Biochemist: What are the two sequences?

Structural biologist: The target, an NADPH-dependent FMN reductase-like domain-containing protein from Eubacterium, is: MKIVGIHGSPRPQGNSTVLVDAVLEGAKEKGAAVQSFNLNALNIKGCQACGACHKNKDIFCVQKDDMERIYEAIADADAVVIGSPIYMAQMSAQTMLFLNRLYAFMYTTQDGKSHFKIGPKRVVTVYSQGAPMAGHYVPYFDMSDASFGMMLQGKVESRIVCANAYTDELIADAREAGKKLAE

The starting design, a 66-residue minibinder, is: HPALDDALDRAEDFIKFAPDPAERKREFKRELRRILEAYENGELSDEDVKDEAESALIDAFFLIMN

The two are predicted to dock like this:
């Protein structure tokens, strides 16, 4: 079992960072191999809307930036854990760049049919928000989770939301989600 | 057919964002039924059904979410 962690927070000790790490630690306790990426420390450009990826099933994106490492890691993984803070009612800019670049996982055959380049991945999402009511951004989380699930060819099986501050119970829930991923 | 059931289940996550979710769901089910009928008539293999369901799901997603 191999799991990729994606840190969308620019803060090394941010609430989503702590919770993504808790998910990954739960998976490691069950013997999973874990590799994580701090998006803020990487050089990742946005999708250029060029379409080159969709015409060639043997590549991911033609851009030569740090997404190359992430594409390879995700292609080889069984699960992906994605965390982001909520800034201005949206995921961080770093996380949005990552999501937009997942478009490279698809291609179109000559008959106009669409396909995925990779196998299905199990997905866990982690969000941190300043607003104290955990349900405040649920419509947005439903949209972002639908996008991550589709691009990674699965459904988000767990969503972890940190409203204002995490508790020991939320950390334990995150670790349990990680253990389930490794099963 | 398992591939068609899977496609419908996955579509539930995003169909609700369509302007008319009930109508969009009926349209998607109609497309899946067309695939099923072709399979039952011997026109599609199990692998063909999987490919058709995948393409239908991707097309529905981008129609609604992009």
């Amino acid at each position: 079992m191999k799991i990729v962690g994606i840190h969308g927070s620019p803060r090394p000790q941010g609430n989503s960072t702590v919770l993504v790490d808790a998910v990954l630690e739960g998976a490691k306790e069950k013997g999973a191999a874990v590799q994580s990426f701090n998006l803020n420390a990487l050089n990742i450009k946005g999708c250029q809307a060029c379409g080159a990826c969709h015409k060639n099933k043997d590549i991911f994106c033609v851009q030569k930036d740090d997404m190359e490492r992430i594409y390879e890691a995700i292609a080889d993984a069984d699960a992906v854990v994605i965390g982001s803070p909520i800034y201005m009612a949206q995921m961080s800019a770093q996380t949005m760049l990552f999501l937009n670049r997942l478009y490279a996982f698809m291609y179109t055959t000559q008959d106009g049919k669409s396909h995925f380049k990779i196998g299905p991945k199990r997905v866990v999402t982690v969000y941190s928000q300043g607003a104290p009511m955990a349900g405040h951004y649920v419509p947005y989380f439903d949209m972002s989770d639908a996008s991550f699930g589709m691009m990674l060819q699965g459904k988000v099986e767990s969503r972890i939301v940190c409203a204002n501050a995490y508790t020991d119970e939320l950390i334990a829930d995150a670790r349990e989600a990680g253990k389930k991923l490794a099963e | 057919h398992p591939a068609l059931d899977d496609a419908l289940d996955r579509a539930e996550d995003f169909i609700k964002f369509a302007p008319d979710p009930a109508e969009r769901k009926r349209e998607f089910k109609r497309e899946l039924r067309r695939i099923l009928e072709a399979y039952e008539n011997g026109e599609l293999s199990d692998e063909d059904v999987k490919d058709e369901a995948e393409s239908a799901l991707i097309d529905a997603f981008f129609l609604i979410m992009n």

Biochemist: And the site?

Structural biologist: Every residue I number above 100 is the target's, and the rest are the binder's. Binder helix 3 lies against a strand segment, K113 to F116, and a largely hydrophobic patch including Y103, M106, M150 and M151. Helix 1 reaches D142, M143 and loop residues Q153 and K155. All structures and binding effects here are inferred by computation, not observed. Each candidate is compared with the reference, the best design so far.

Biochemist: Is the E54S, F61I candidate predicted to bind worse than the starting reference?

Structural biologist: Yes, far worse. Originally E54 hydrogen-bonds to H115 and rests against F116, while F61 covers S147, M150 and M151. Both replacements are smaller and may leave gaps, but the candidate has no reliable placement to inspect.

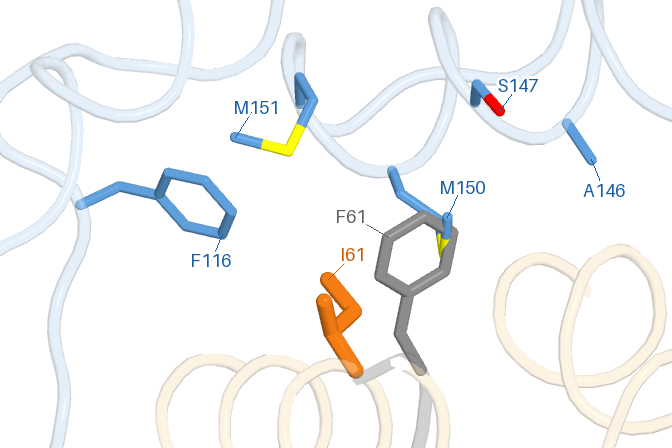
F61I near F116, S147, M150 and M151, with old side chains gray, new ones orange and target residues blue in the close-ups. Throughout, dashed lines are the polar contacts of just the one model drawn; the text follows the consensus of the predictions, so the two can differ.

Biochemist: Is D9Q with D13F predicted to be better, worse or the same?

Structural biologist: Worse. Both helix 1 aspartates engage K155, D9 through a backbone hydrogen bond and D13 through a salt bridge. Q9 only grazes the lysine, and F13 lies against it without a charge to offer. Removing two acids beside a positive side chain probably hurts.

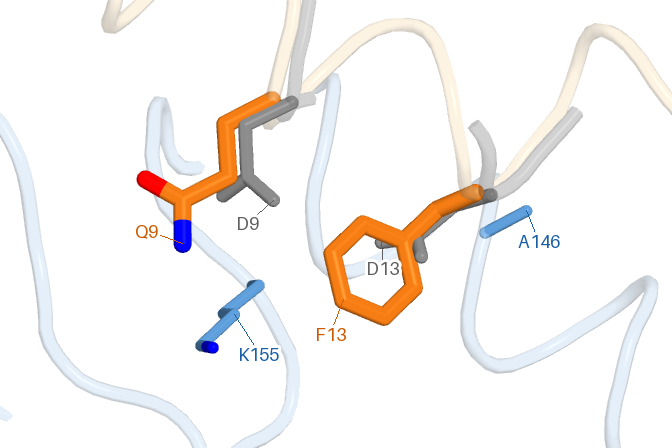
D9Q and D13F beside A146 and K155.

Biochemist: Would A22E with K29E be expected to raise or lower binding?

Structural biologist: Neither; it likely stays about the same. These helix 2 positions make no lasting target contact before or after, which may be why the added negative charge matters little. The reference stays.

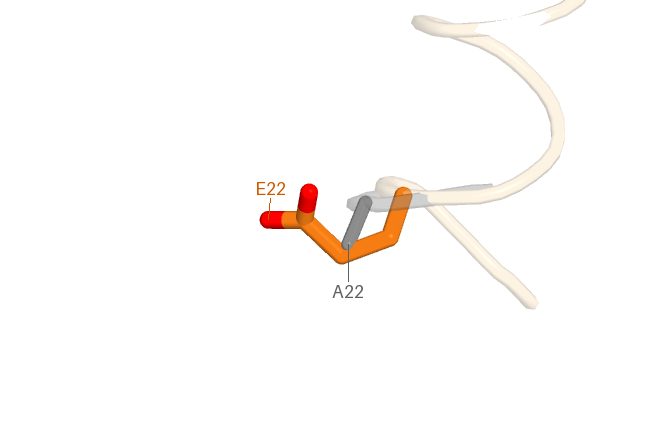
A22E, with no target residue close enough to draw.

Biochemist: Is R10L with F61I predicted to bind worse?

Structural biologist: Yes, worse. In the reference, R10 lies along Q153 and K155, but this candidate cannot be positioned with confidence. Both candidates containing F61I share that problem, so I suspect the missing ring, though F61I never appears alone.

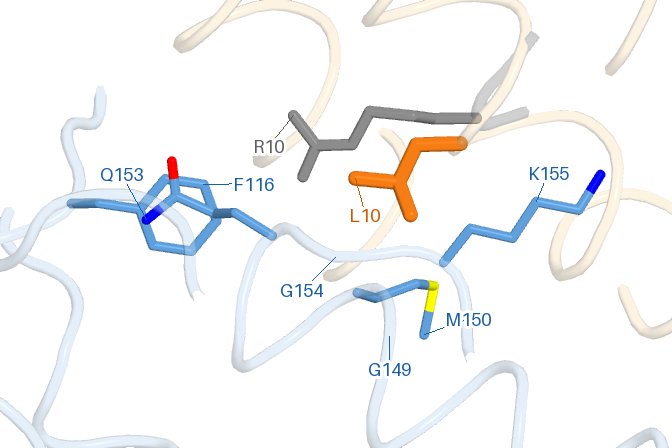
R10L near M150, Q153, G154 and K155.

Biochemist: Does R10I with D13P come out better, worse or the same in the predictions?

Structural biologist: Far worse, and its placement is also uncertain. Proline removes the acid that pairs with K155 and lacks the backbone NH a helix needs. That could mask whatever isoleucine does at position 10.

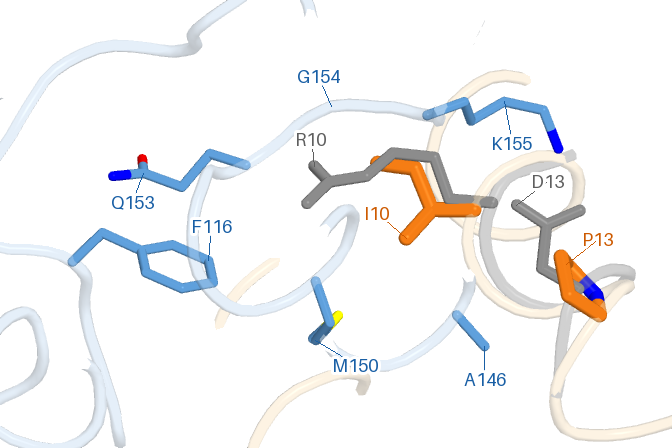
R10I and D13P, overlaid on the reference pose, near A146, M150, Q153 and K155.

Biochemist: Would D51L with F61Y be expected to raise or lower binding?

Structural biologist: Raise it, most likely. Y61 keeps the ring against S147, M150 and M151 and adds a hydrogen bond to S147. Tyrosine plausibly suits a greasy patch with a hydroxyl at its edge. L51 touches H115 as the aspartate does, but with a nonpolar surface. Either could contribute, and both enter the new reference.

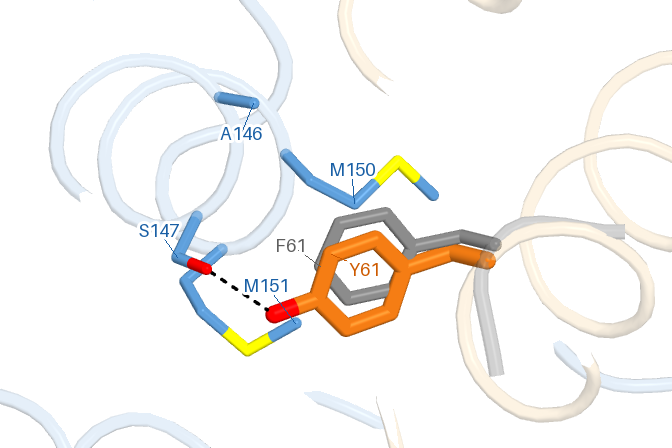
F61Y beside A146, S147, M150 and M151.

Biochemist: Is R10T with I58Q predicted to be worse than that reference?

Structural biologist: Yes, far worse. The short T10 loses hold of Q153 and K155. I58 nestles among M106, S114, H115, F116 and M150; glutamine keeps those neighbours and even hydrogen-bonds to the H115 backbone. Burying a polar amide there may cost more than the bond repays.

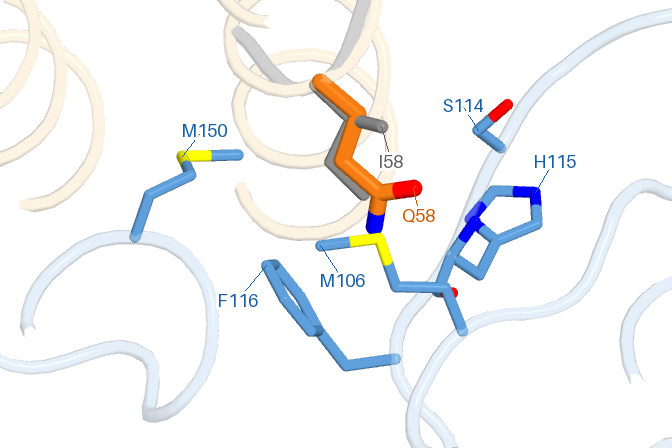
I58Q among M106, S114, H115, F116 and M150.

Biochemist: For R10T with M65R, is predicted binding better, worse or the same?

Structural biologist: Worse. T10 again gives up Q153 and K155, and only brushes M150. Near the end of helix 3, M65 rests on M143, whereas R65 finds no stable partner. Both positions lose packing, which may explain the drop.

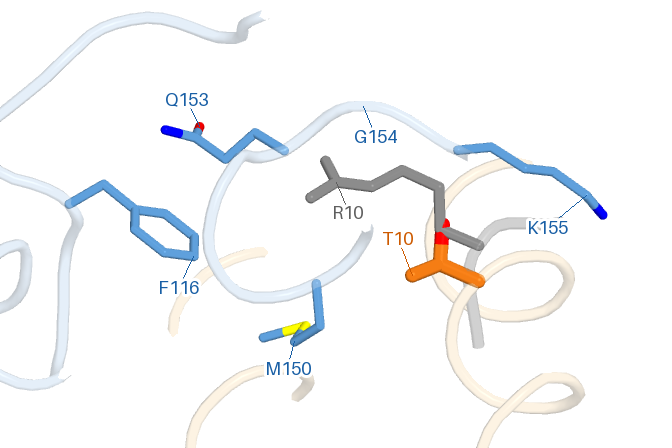
R10T near M150, Q153, G154 and K155.

Biochemist: Should D6R with R10I raise or lower predicted binding?

Structural biologist: Raise it, most likely. R6 reaches P120, where D6 has no consistent contact. I10 keeps Q153 and K155 and adds M150 and G154, so a compact hydrophobe seems to fit this loop. F14 also meets M150, and L51 gains a backbone hydrogen bond to H115, although E54 and S55 lose theirs to H115 and S114. Both mutations join the reference. The earlier R10I result now points toward its proline companion.

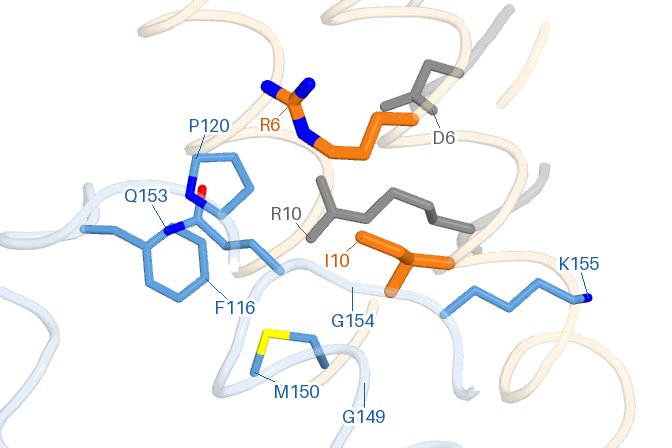
D6R and R10I near P120, M150, Q153, G154 and K155.

Biochemist: Is K16D with L57F predicted to bind worse than the updated reference?

Structural biologist: Yes, far worse. K16 forms a salt bridge with D142; aspartate loses that contact and would tend to repel it. F57 adds F116 to the leucine's M150 contact, but I10 slips from G154 and K155. Charge reversal is the simplest explanation, though the larger ring may also crowd the interface.

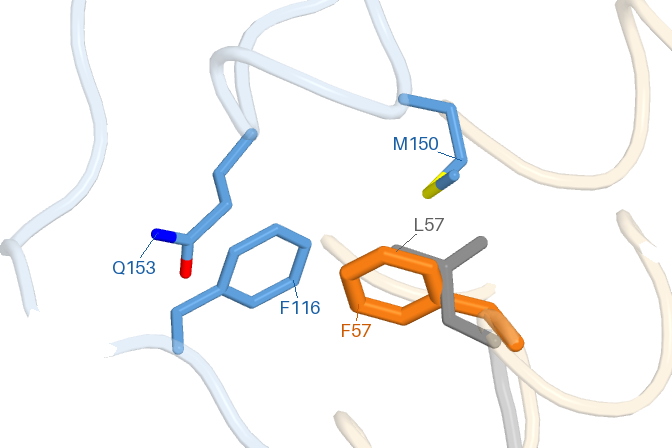
L57F beside F116, M150 and Q153.

Biochemist: Is I10K with M65F expected to be better, worse or the same?

Structural biologist: Far worse. K10 keeps only K155, a like charge, while R6 leaves P120 and F14 leaves M150. F65 reaches A146, where this reference's methionine merely skims M143 and S147. E54 and S55 regain their hydrogen bonds, apparently too little to offset the loosening of helix 1.

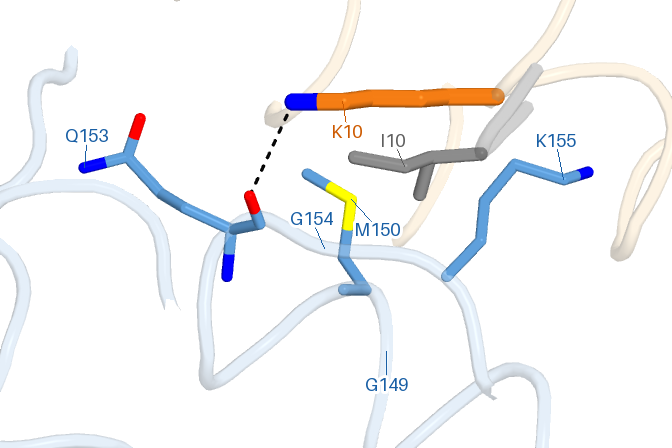
I10K near M150, Q153, G154 and K155.

Biochemist: Would S55L with I58M be expected to raise or lower binding?

Structural biologist: Lower it, most likely by a lot. L55 still touches K113, and M58 keeps the isoleucine's neighbours and adds M150, while F14 loses M150. The contacts hardly explain so large a drop; flexible methionine may fit less snugly.

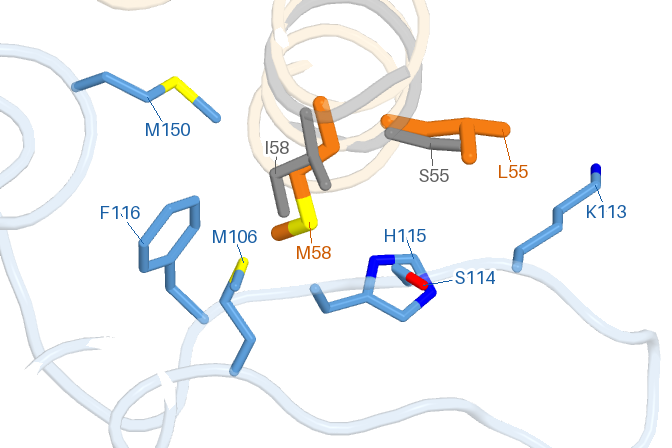
S55L and I58M near M106, K113, H115, F116 and M150.

Biochemist: Is F17K with L51E predicted to bind worse?

Structural biologist: Yes, worse. F17 lies over D142 and M143. K17 keeps M143 and forms a salt bridge with D142, but K16 loses its own, so the bridge just changes hands. E51 loses the leucine's backbone hydrogen bond and most of its contact with H115. Nonpolar surface may be more useful than charge at these positions.

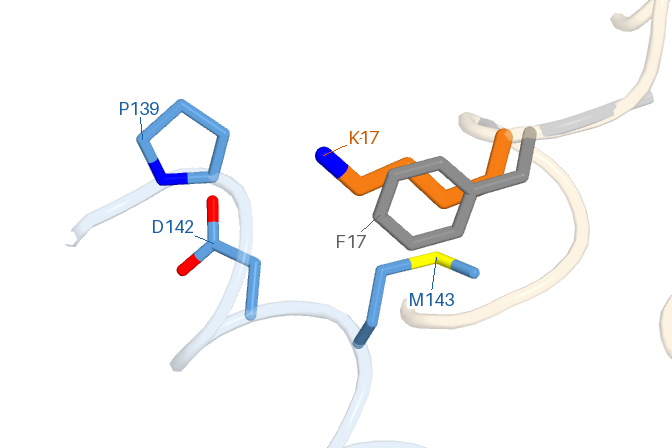
F17K beside P139, D142 and M143.

Biochemist: Is R6S with F28K predicted to be better, worse or the same?

Structural biologist: Worse. Serine no longer reaches P120, consistent with a role for arginine's length. Position 28 in helix 2 has no persistent target contact either way, but replacing phenylalanine with lysine could unsettle the binder's own fold.

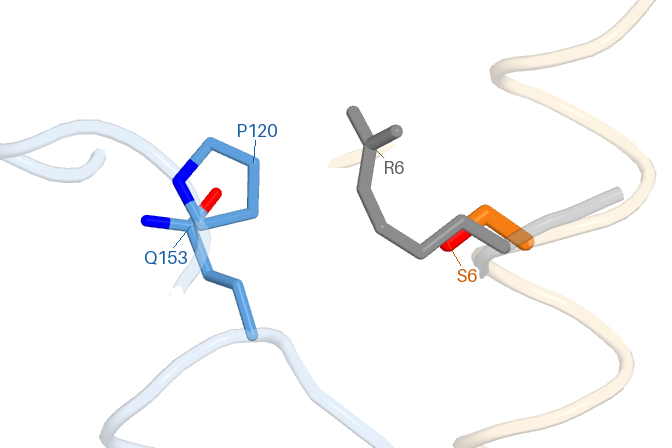
R6S near P120 and Q153.

Biochemist: Would E54D with S55P be expected to raise or lower binding?

Structural biologist: Lower it sharply, most likely. D54 keeps the glutamate's hydrogen bond to the F116 backbone, and P55 still touches K113. Yet L51 loses its packing against H115, E52 its salt bridge with K113, and I10 its contact with K155. Proline may distort helix 3 enough to disturb its neighbours.

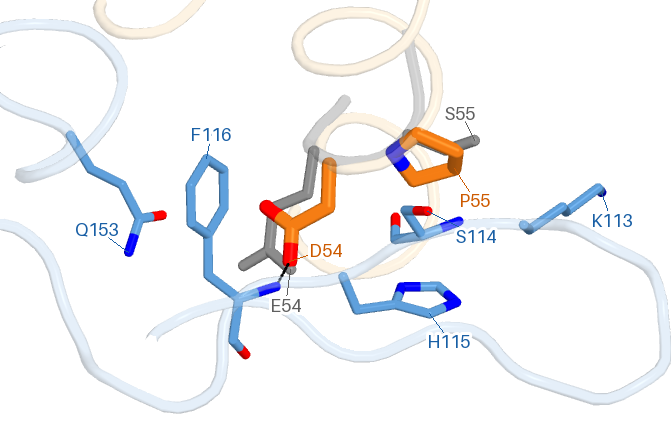
E54D and S55P along K113, S114, H115 and F116.

Biochemist: Is R6L with I58L predicted to bind worse?

Structural biologist: Yes, far worse. L6 still touches P120, and L58 keeps the same neighbours plus M150, though packing of I10 and D13 against K155 disappears. The mutated residues' contacts offer little explanation. All three candidates replacing I58 fare much worse, suggesting its branched shape matters, but each carries a second mutation.

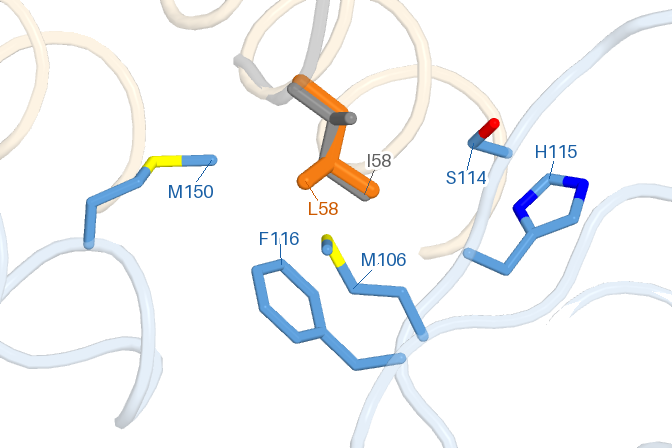
I58L among M106, S114, H115, F116 and M150.

Biochemist: Is F14L with E54R expected to be better, worse or the same?

Structural biologist: Far worse. L14 keeps M150 and adds A146. R54 still lies against F116 but loses the hydrogen bond to its backbone, while L51 comes away from H115 and S55 from K113. New hydrogen bonds from R6 and S55 apparently cannot compensate for that weaker grip on the strand.

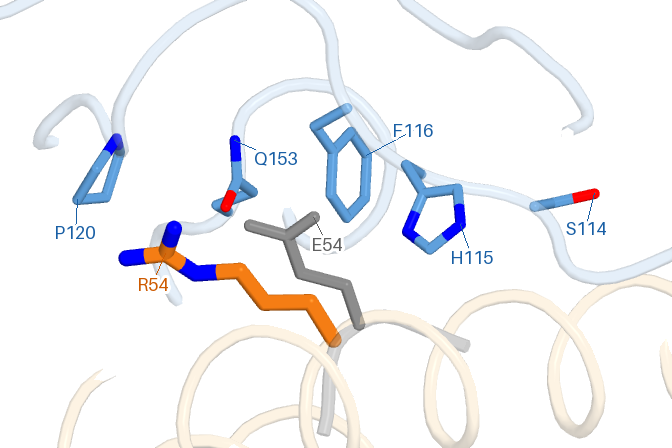
E54R near S114, H115, F116 and P120.

Biochemist: Would Y61R with F62Y be expected to raise or lower binding?

Structural biologist: Lower it greatly, most likely. R61 retains only M150, giving up M151 and the hydrogen bond to S147. F62 sits against Y103 and M106, whereas Y62 settles on neither. Charge at 61 and a hydroxyl at 62 may both be unwelcome on this hydrophobic surface.

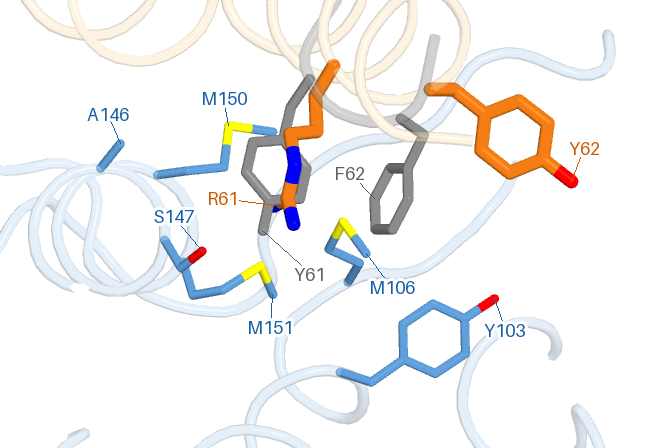
Y61R and F62Y near Y103, M106, S147, M150 and M151.

Biochemist: Which design is best overall?

Structural biologist: The one carrying D6R, R10I, D51L and F61Y. It has a confidently modelled interface and is predicted to bind far better than the start. Its sequence is: HPALDRALDIAEDFIKFAPDPAERKREFKRELRRILEAYENGELSDEDVKLEAESALIDAYFLIMN

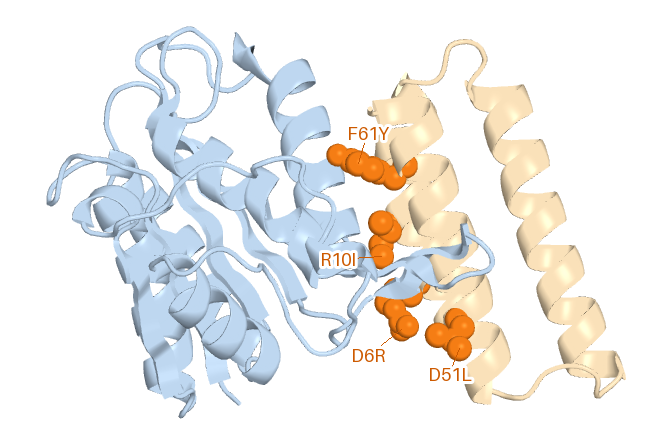
The final complex, with the target pale blue, the binder pale orange and side chains differing from the start as orange spheres.

Biochemist: What does this target want from a binder?

Structural biologist: The predictions favor a hydrophobic centre on helix 3: isoleucine at 58 against M106 and F116, tyrosine at 61 covering M150 and M151 while hydrogen-bonding to S147, and phenylalanine at 62 against Y103. Along the strand, they favor L51 at H115 and E54 at the F116 backbone. On helix 1, they favor a long R6 reaching P120, I10 and F14 against M150, and F17 over M143. Complementary charges line the edges: D13 with K155, K16 with D142, and E52 with K113.

Since mutations come in pairs, individual preferences remain inferences. The predictions argue against prolines within the binding helices, reversing the charge at 16 or 54, lysine or threonine at 10, losing the ring at 61, and even conservative replacements for I58.